Biochemist: The target is the helix-turn-helix DNA binding domain protein from Wilnyevirus billnye: MSEIQAMDPMAYRLLAIRRGLILKIDTGMELTRTATSLSVARRDGLTDKRTNRGALKDVNAFLETHGVPAAWSRTYPNG

The starting binder is a nanobody, numbered sequentially along its chain: DVQLQASGGGSVQAGGSLRLSCVASQNISSFAVMGWYRQVPGSQRERVALIGYKIIFLAGSVEGRFTISRDNAKNSIYLQMNNLKPEDSAVYYCRALSDSSYWGQGTQVTVSS

Computed backbone of the complex, before any changes:
């Protein structure tokens, strides 16, 4: 069993934020009606970036330290 | 290129405290994540404490005893280690991560019972 499959609670939250950032980049849609994924990432202290792409880069970096490989949008597959 | 200089290690009795410092050769606000890992001979490096922009991760075994902090003006991060235990003995490495990963030289922490 890989370390990726035994994630801590922080990793699960970061994965949710990452999914929302990717969705916004690829479709223009947000996961929820109450807050943007960018605003959540900034509020939680993951990033000071003002773009979804910049925030995604920071979230990916933190997830890498938890054993989660980077994932990118289909629109910008190299970040 | 990017250089990280770790310091502050040493020998201490169980229950004691140490403060580790890591100074970067460039502005640390450019790194997405910085933090501390530790390694005992024969094992992989393990995460101890990580700091992103403001978000903090602490390994469960050190939570409540260790505190990580950042001082952007000094291009430094710190690890305050309180109530040290023999199992905290290791070489401690600082790490900075952006597009690339950078590691400092280790600093030895030895906790005797």
């Amino acid at each position: 069993m890989s370390e990726i499959q035994a994630m801590d609670p922080m990793a699960y939250r970061l994965l949710a934020i990452r999914r929302g950032l990717i969705l916004k980049i690829d479709t223009g849609m947000e996961l929820t009606r109450t807050a943007t994924s960018l605003s959540v990432a900034r509020r939680d202290g993951l990033t000071d970036k003002r773009t979804n792409r910049g925030a995604l880069k920071d979230v990916n970096a933190f997830l890498e330290t938890h054993g989660v490989p980077a994932a990118w949008s289909r629109t910008y597959p190299n970040g | 290129d990017v250089q990280l200089q770790a310091s502050g290690g040493g020998s201490v009795q169980a229950g004691g405290s140490l403060r580790l410092s890591c100074v970067a050769s460039q502005n640390i606000s450019s790194f997405a994540v910085m933090g501390w890992y530790r390694q005992v001979p024969g094992s992989q490096r393990e995460r101890v404490a990580l700091i992103g922009y403001k978000i903090i991760f602490l390994a469960g075994s050190v939570e409540g005893r260790f505190t990580i902090s950042r001082d952007n003006a000094k291009n430094s991060i710190y690890l305050q280690m309180n109530n040290l235990k023999p199992e905290d003995s290791a070489v401690y490495y600082c790490r900075a991560l952006s597009d690339s990963s950078y590691w400092g030289q280790g600093t030895q922490v030895t906790v005797s019972s």

Structural biologist: The structures and outcomes here all come from prediction, with no binding measured.

Biochemist: The first step is I55Y in the binder's CDR2. I55 packs against target M10, G45, L46 and F62 and shares a backbone hydrogen bond with G45. What is the predicted binding outcome?

Structural biologist: Impaired binding, so the starting design remains the incumbent. Y55 keeps those contacts except the packing on G45. Binder R47 gains packing on target T65, but binder K54 loses its packing on G45, and binder F57 on F62. The larger ring may unsettle these particular neighbours.

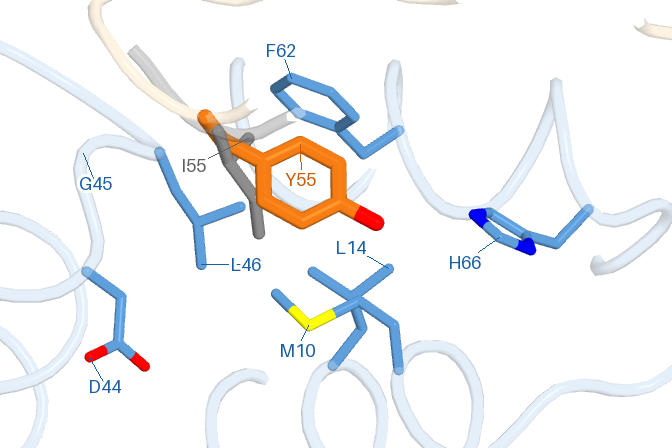
I55Y near target M10, G45, L46 and F62, with the old side chain gray, the new one orange and target residues blue. Here and below, any dashes link polar atoms that lie close in one sampled model; a bond that most other predictions lack is treated as absent in the text.

Biochemist: Binder Y53, also in CDR2, lies against the target loop at G45, T47 and D48, with a backbone hydrogen bond to G45. Is Y53A predicted to improve on the incumbent?

Structural biologist: No, it is a large step backward, with no reliable pose. Losing the ring's surface probably costs too much with the rest of CDR2 unchanged.

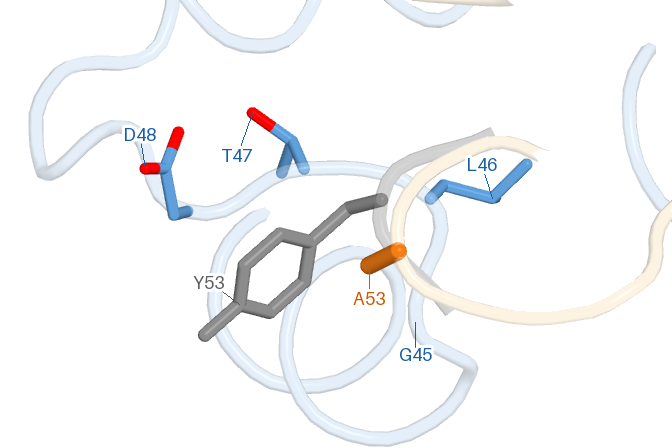
Y53A, overlaid on the earlier pose, beside target G45, T47 and D48.

Biochemist: Take Y53I with L97V and D99W in CDR3. Binder Y53 covers the target loop, L97 rests on target A61 and E64, and D99 has no steady contact. How does predicted affinity respond?

Structural biologist: It decreases sharply. The binder cannot be placed with confidence, and the three replacements cannot be judged separately.

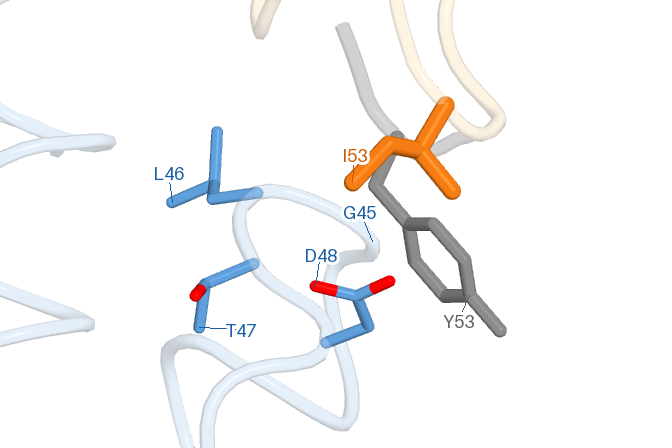
Y53I beside target G45, T47 and D48.

Biochemist: Binder G52 grazes target G45 and F62, while K54 packs on G45 and bonds to it through the backbone. What do G52M and K54R mean for engagement?

Structural biologist: Probably much weaker engagement. No convincing complex emerges, so there are no contacts to explain why the pair fails in this background.

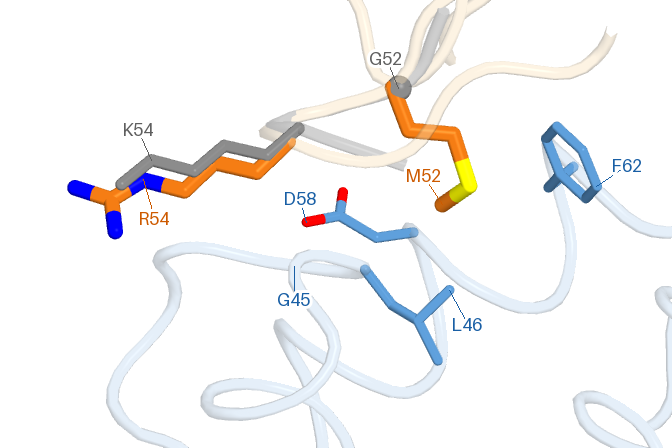
G52M and K54R near target G45, L46, D58 and F62.

Biochemist: Binder A32, in CDR1, sits against target D58, and R95, in CDR3, brushes target T65. With A32I and R95M, is modelled binding tighter or looser?

Structural biologist: Far looser, and the pose is uncertain. Isoleucine might crowd D58, or the arginine's charge might be missed.

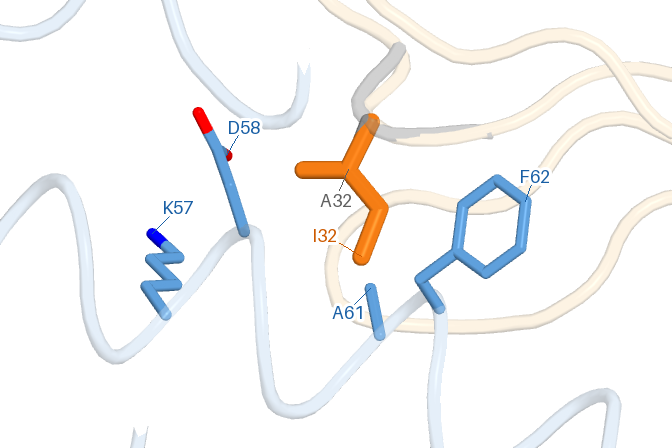
A32I, overlaid on the earlier pose, near target D58, A61 and F62.

Biochemist: Now Y53A, I55Y and F57Y. Binder Y53 and I55 hold the loop around target G45, and F57 packs on target M10, F62 and H66. Is this a predicted improvement?

Structural biologist: No, a large regression. The backbone bonds from binder 53 and 55 survive, but A53 packs only on target T47, Y55 and K54 stop packing on G45, and Y57 finds no steady contact. The combined loss of packing is a plausible cause.

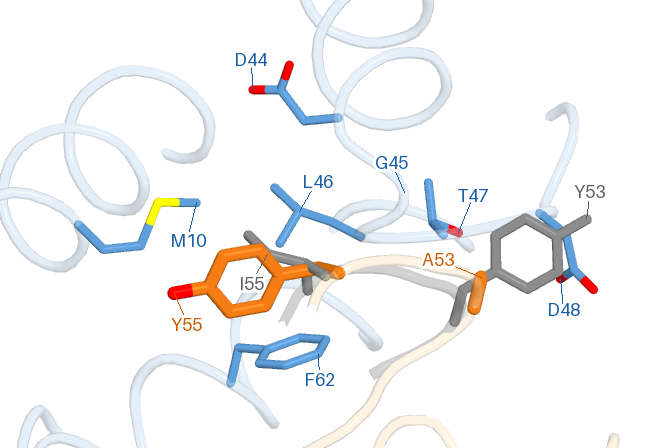
I55Y and Y53A near target M10, G45, T47 and F62.

Biochemist: Characterise the predicted outcome of Y53F, I55T and S98Y. Binder Y53 lies on the target loop, I55 reaches target M10, L46 and F62, and S98, in CDR3, skims target A61.

Structural biologist: Severely impaired binding, without a dependable pose. A small polar threonine may suit that hydrophobic patch poorly, though it is not tested alone.

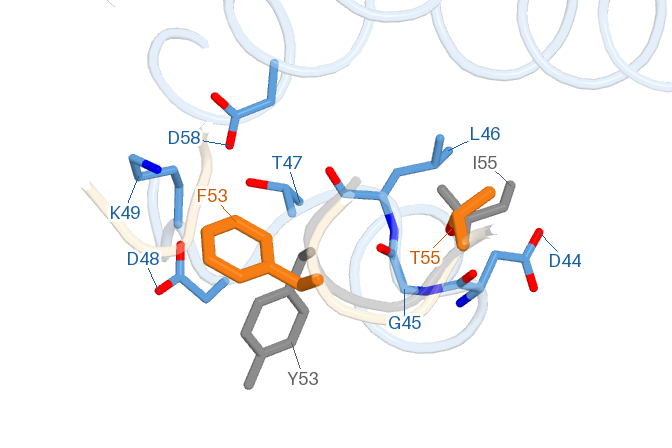
I55T and Y53F, overlaid on the earlier pose, near target G45, L46, T47 and D48.

Biochemist: Binder Y53 touches the target loop, and I55 and F57 share target M10 and F62. Are Y53I, I55L and F57L together expected to beat the incumbent?

Structural biologist: No, they fall far behind, and the placement is unreliable. All three new side chains are hydrophobic, which suggests that shape matters too.

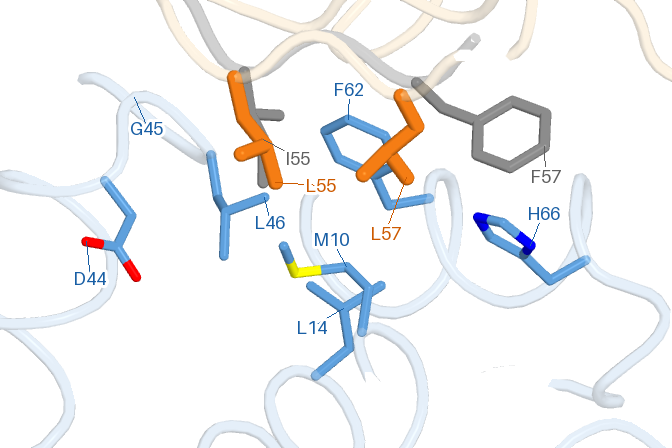
I55L and F57L near target M10, L46, F62 and H66.

Biochemist: Binder I51, R95 and S98 make only glancing contact with target F62, T65 and A61, respectively. Evaluate the effect of I51V, R95S and S98T on computed affinity.

Structural biologist: It drops steeply, and no firm pose remains. Such faint contacts do not explain the loss.

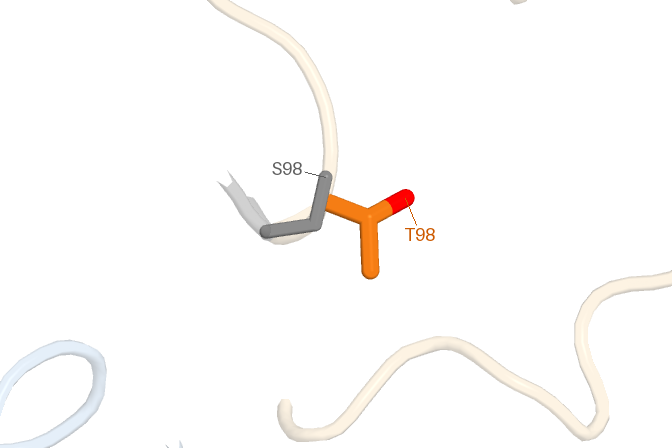
S98T, overlaid on the earlier pose, with no target residue close enough to draw.

Biochemist: Predict the consequence of Y53A with F57L. Binder Y53 packs on target G45, T47 and D48, and F57 on target M10, F62 and H66.

Structural biologist: Probably stronger engagement, and this becomes the incumbent. A53 keeps the G45 backbone bond and packing on T47, while L57 keeps M10 and F62. Binder R47 gains packing on target T65 but loses its hydrogen bond to H66. Since Y53A alone fares badly, F57L makes the difference in this pairing. The smaller leucine may let CDR2 seat better, though the contacts do not establish that.

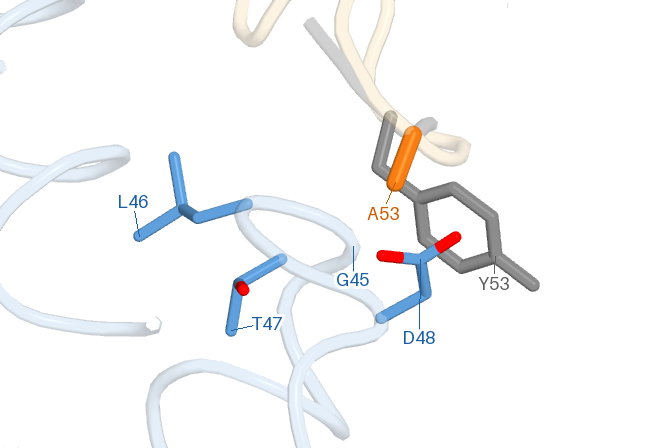
Y53A beside target G45, L46, T47 and D48.

Biochemist: In this incumbent, binder L57 touches target M10 and F62, L97 touches target A61, E64 and T65, and S98 grazes target K57 and A61. Do L57M, L97G and S98R tighten or loosen predicted binding?

Structural biologist: They loosen it greatly, leaving no trustworthy pose. Glycine removes the side chain lying on the helix, and arginine might repel target K57, but neither is isolated.

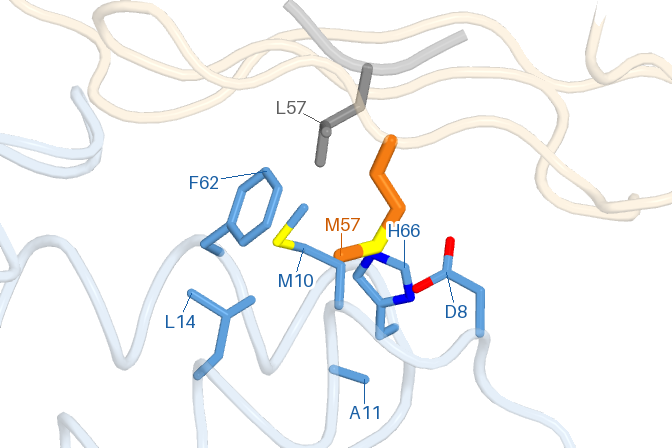
L57M near target M10, F62 and H66.

Biochemist: Binder L57 rests on target M10 and F62, and D99 now packs on target K57. Do L57Y and D99G improve modelled binding?

Structural biologist: No, a major regression, with the pose unresolved. Tyrosine at binder 57 again appears in a poor design, though removing an acid beside a target lysine could also hurt.

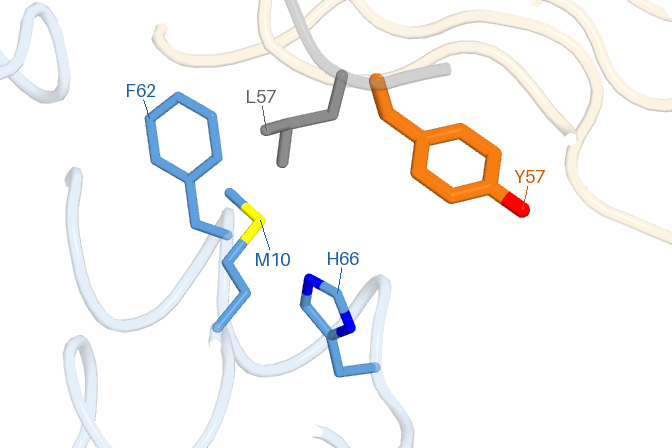
L57Y near target M10, F62 and H66.

Biochemist: Binder I55 occupies the patch of target M10, L46 and F62, and R95 now forms a salt bridge with target E64. What outcome is predicted for I55Q with R95Y?

Structural biologist: Badly impaired binding, with no credible placement. Putting a polar amide on a hydrophobic patch and removing the bridge's positive charge could both contribute.

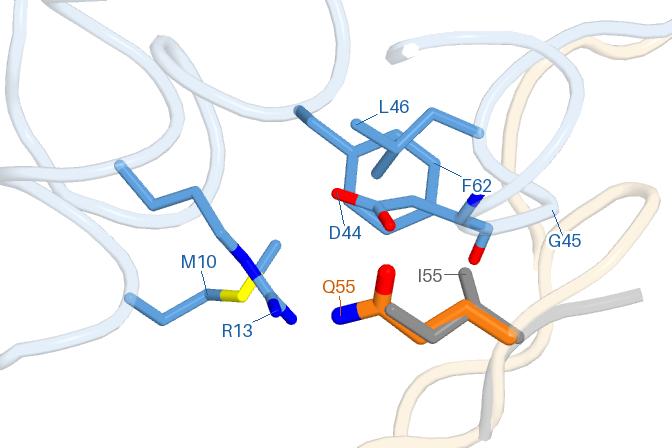
I55Q, overlaid on the earlier pose, near target M10, L46 and F62.

Biochemist: Binder K54 currently makes only its backbone bond to target G45. Is K54R alone predicted to surpass the incumbent?

Structural biologist: Yes, an improvement, and it is carried forward. R54 keeps that bond, packs on G45, hydrogen-bonds to the backbone of target R42 and T47, and forms a salt bridge with target D48. Arginine's broad charged tip can reach several acceptors at once, which likely explains the gain. Its earlier failure came alongside G52M, with Y53 and F57 still present, so context seems to matter.

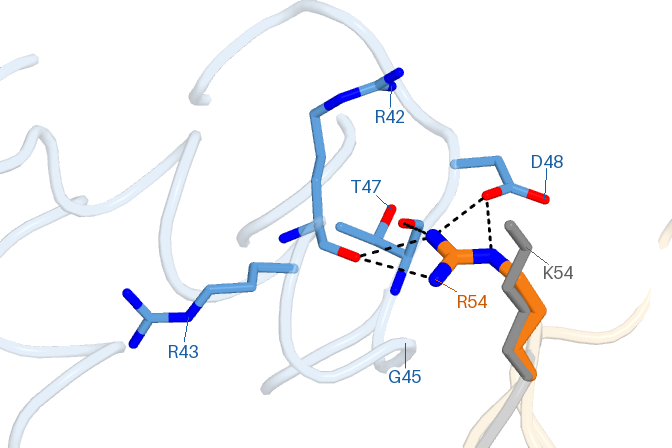
K54R near target R42, G45, T47 and D48.

Biochemist: Binder G52 makes faint contact with target G45 and F62, and I55 packs on target M10, G45, L46 and F62. How do G52M and I55Y affect computed affinity?

Structural biologist: There is no discernible effect, so the incumbent stays. M52 packs on L46 and F62, and binder L50 also reaches F62. Y55 keeps the isoleucine's contacts except packing on G45, while binder R54 loses its bond to target T47 and L57 loses M10. Gains and losses seem to cancel.

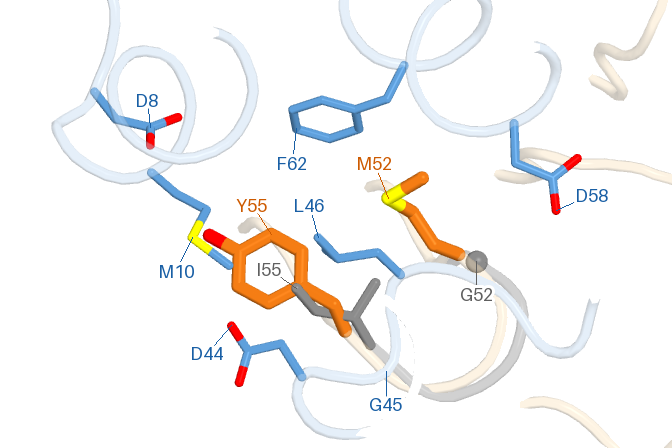
I55Y and G52M near target M10, G45, L46 and F62.

Biochemist: Binder I55 covers the target's hydrophobic patch, while S98 and D99 just brush target A61 and K57, respectively. What do I55S, S98Y and D99E mean for engagement?

Structural biologist: Probably far weaker engagement, with no settled pose. Serine fits the pattern of threonine and glutamine at binder 55, although each comes with other replacements.

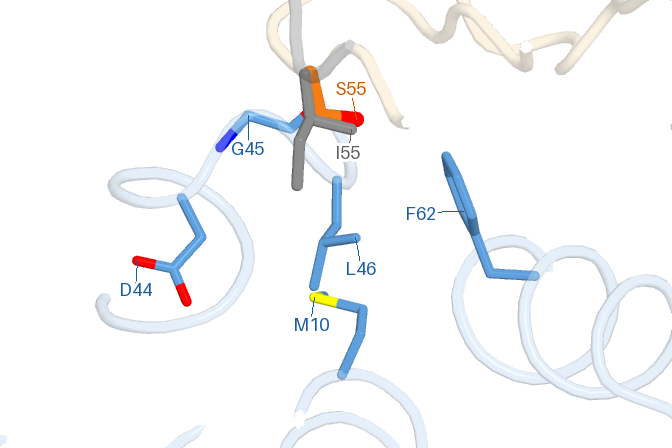
I55S, overlaid on the earlier pose, near target M10, L46 and F62.

Biochemist: Consider G52M, I55Y and L57D. Binder G52 grazes target G45 and F62, I55 covers target M10, G45, L46 and F62, and L57 packs on M10 and F62. Is predicted binding tighter or looser than the incumbent's?

Structural biologist: Tighter, and all three are kept. M52 packs on L46 and F62, and Y55 covers M10, L46 and F62 while retaining the G45 backbone bond. D57 leaves M10 but touches F62 and hydrogen-bonds to target H66. Binder R54 again loses its bond to T47. Because G52M with I55Y is neutral, L57D tips the balance here, plausibly by giving the histidine a polar partner while its neighbours cover the hydrophobic patch.

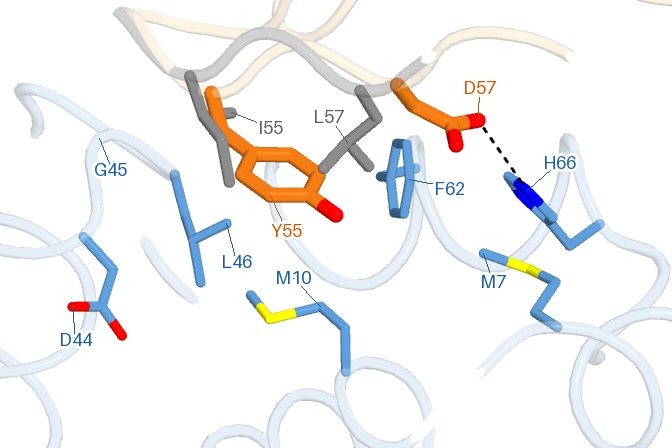
I55Y and L57D near target M10, L46, F62 and H66.

Biochemist: Which design is best overall?

Structural biologist: This one, carrying G52M, Y53A, K54R, I55Y and F57D relative to the start. It is predicted to bind far better, with a confidently modelled interface: DVQLQASGGGSVQAGGSLRLSCVASQNISSFAVMGWYRQVPGSQRERVALIMARYIDLAGSVEGRFTISRDNAKNSIYLQMNNLKPEDSAVYYCRALSDSSYWGQGTQVTVSS

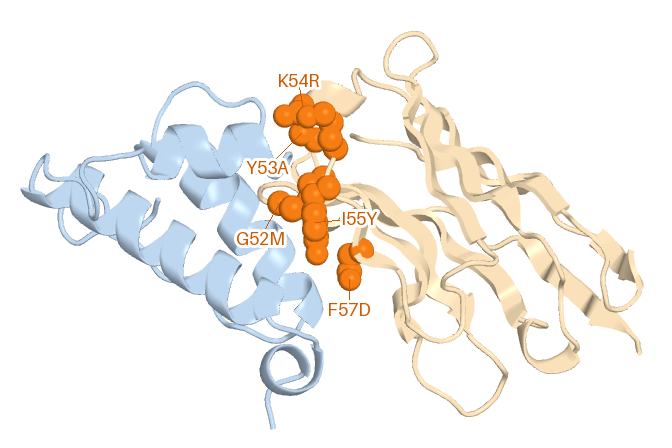
The final complex, with the target pale blue, the binder pale orange and side chains that differ from the start as orange spheres.

Biochemist: What does this target want from a binder?

Structural biologist: The predictions favor a CDR2 whose backbone at 53 to 55 bonds to target G45. They favor substantial hydrophobic side chains at binder 52 and 55 over target L46 and F62, with 55 also reaching M10. Arginine suits binder 54, engaging target D48 and the R42 backbone. Alanine serves at 53 in combination, and aspartate at 57 pairs with target H66 once M52 and Y55 are present. Around this core, binder A32, V33, R47, L50 and L97 hold the target helix from D58 to H66.

The predictions discourage polar, non-aromatic residues at binder 55, tyrosine at 57 and replacements in CDR3, although all of that evidence comes from combined changes. Above all, they favor judging CDR2 positions together, since a replacement that fails beside one set of neighbours can belong in the best design beside another.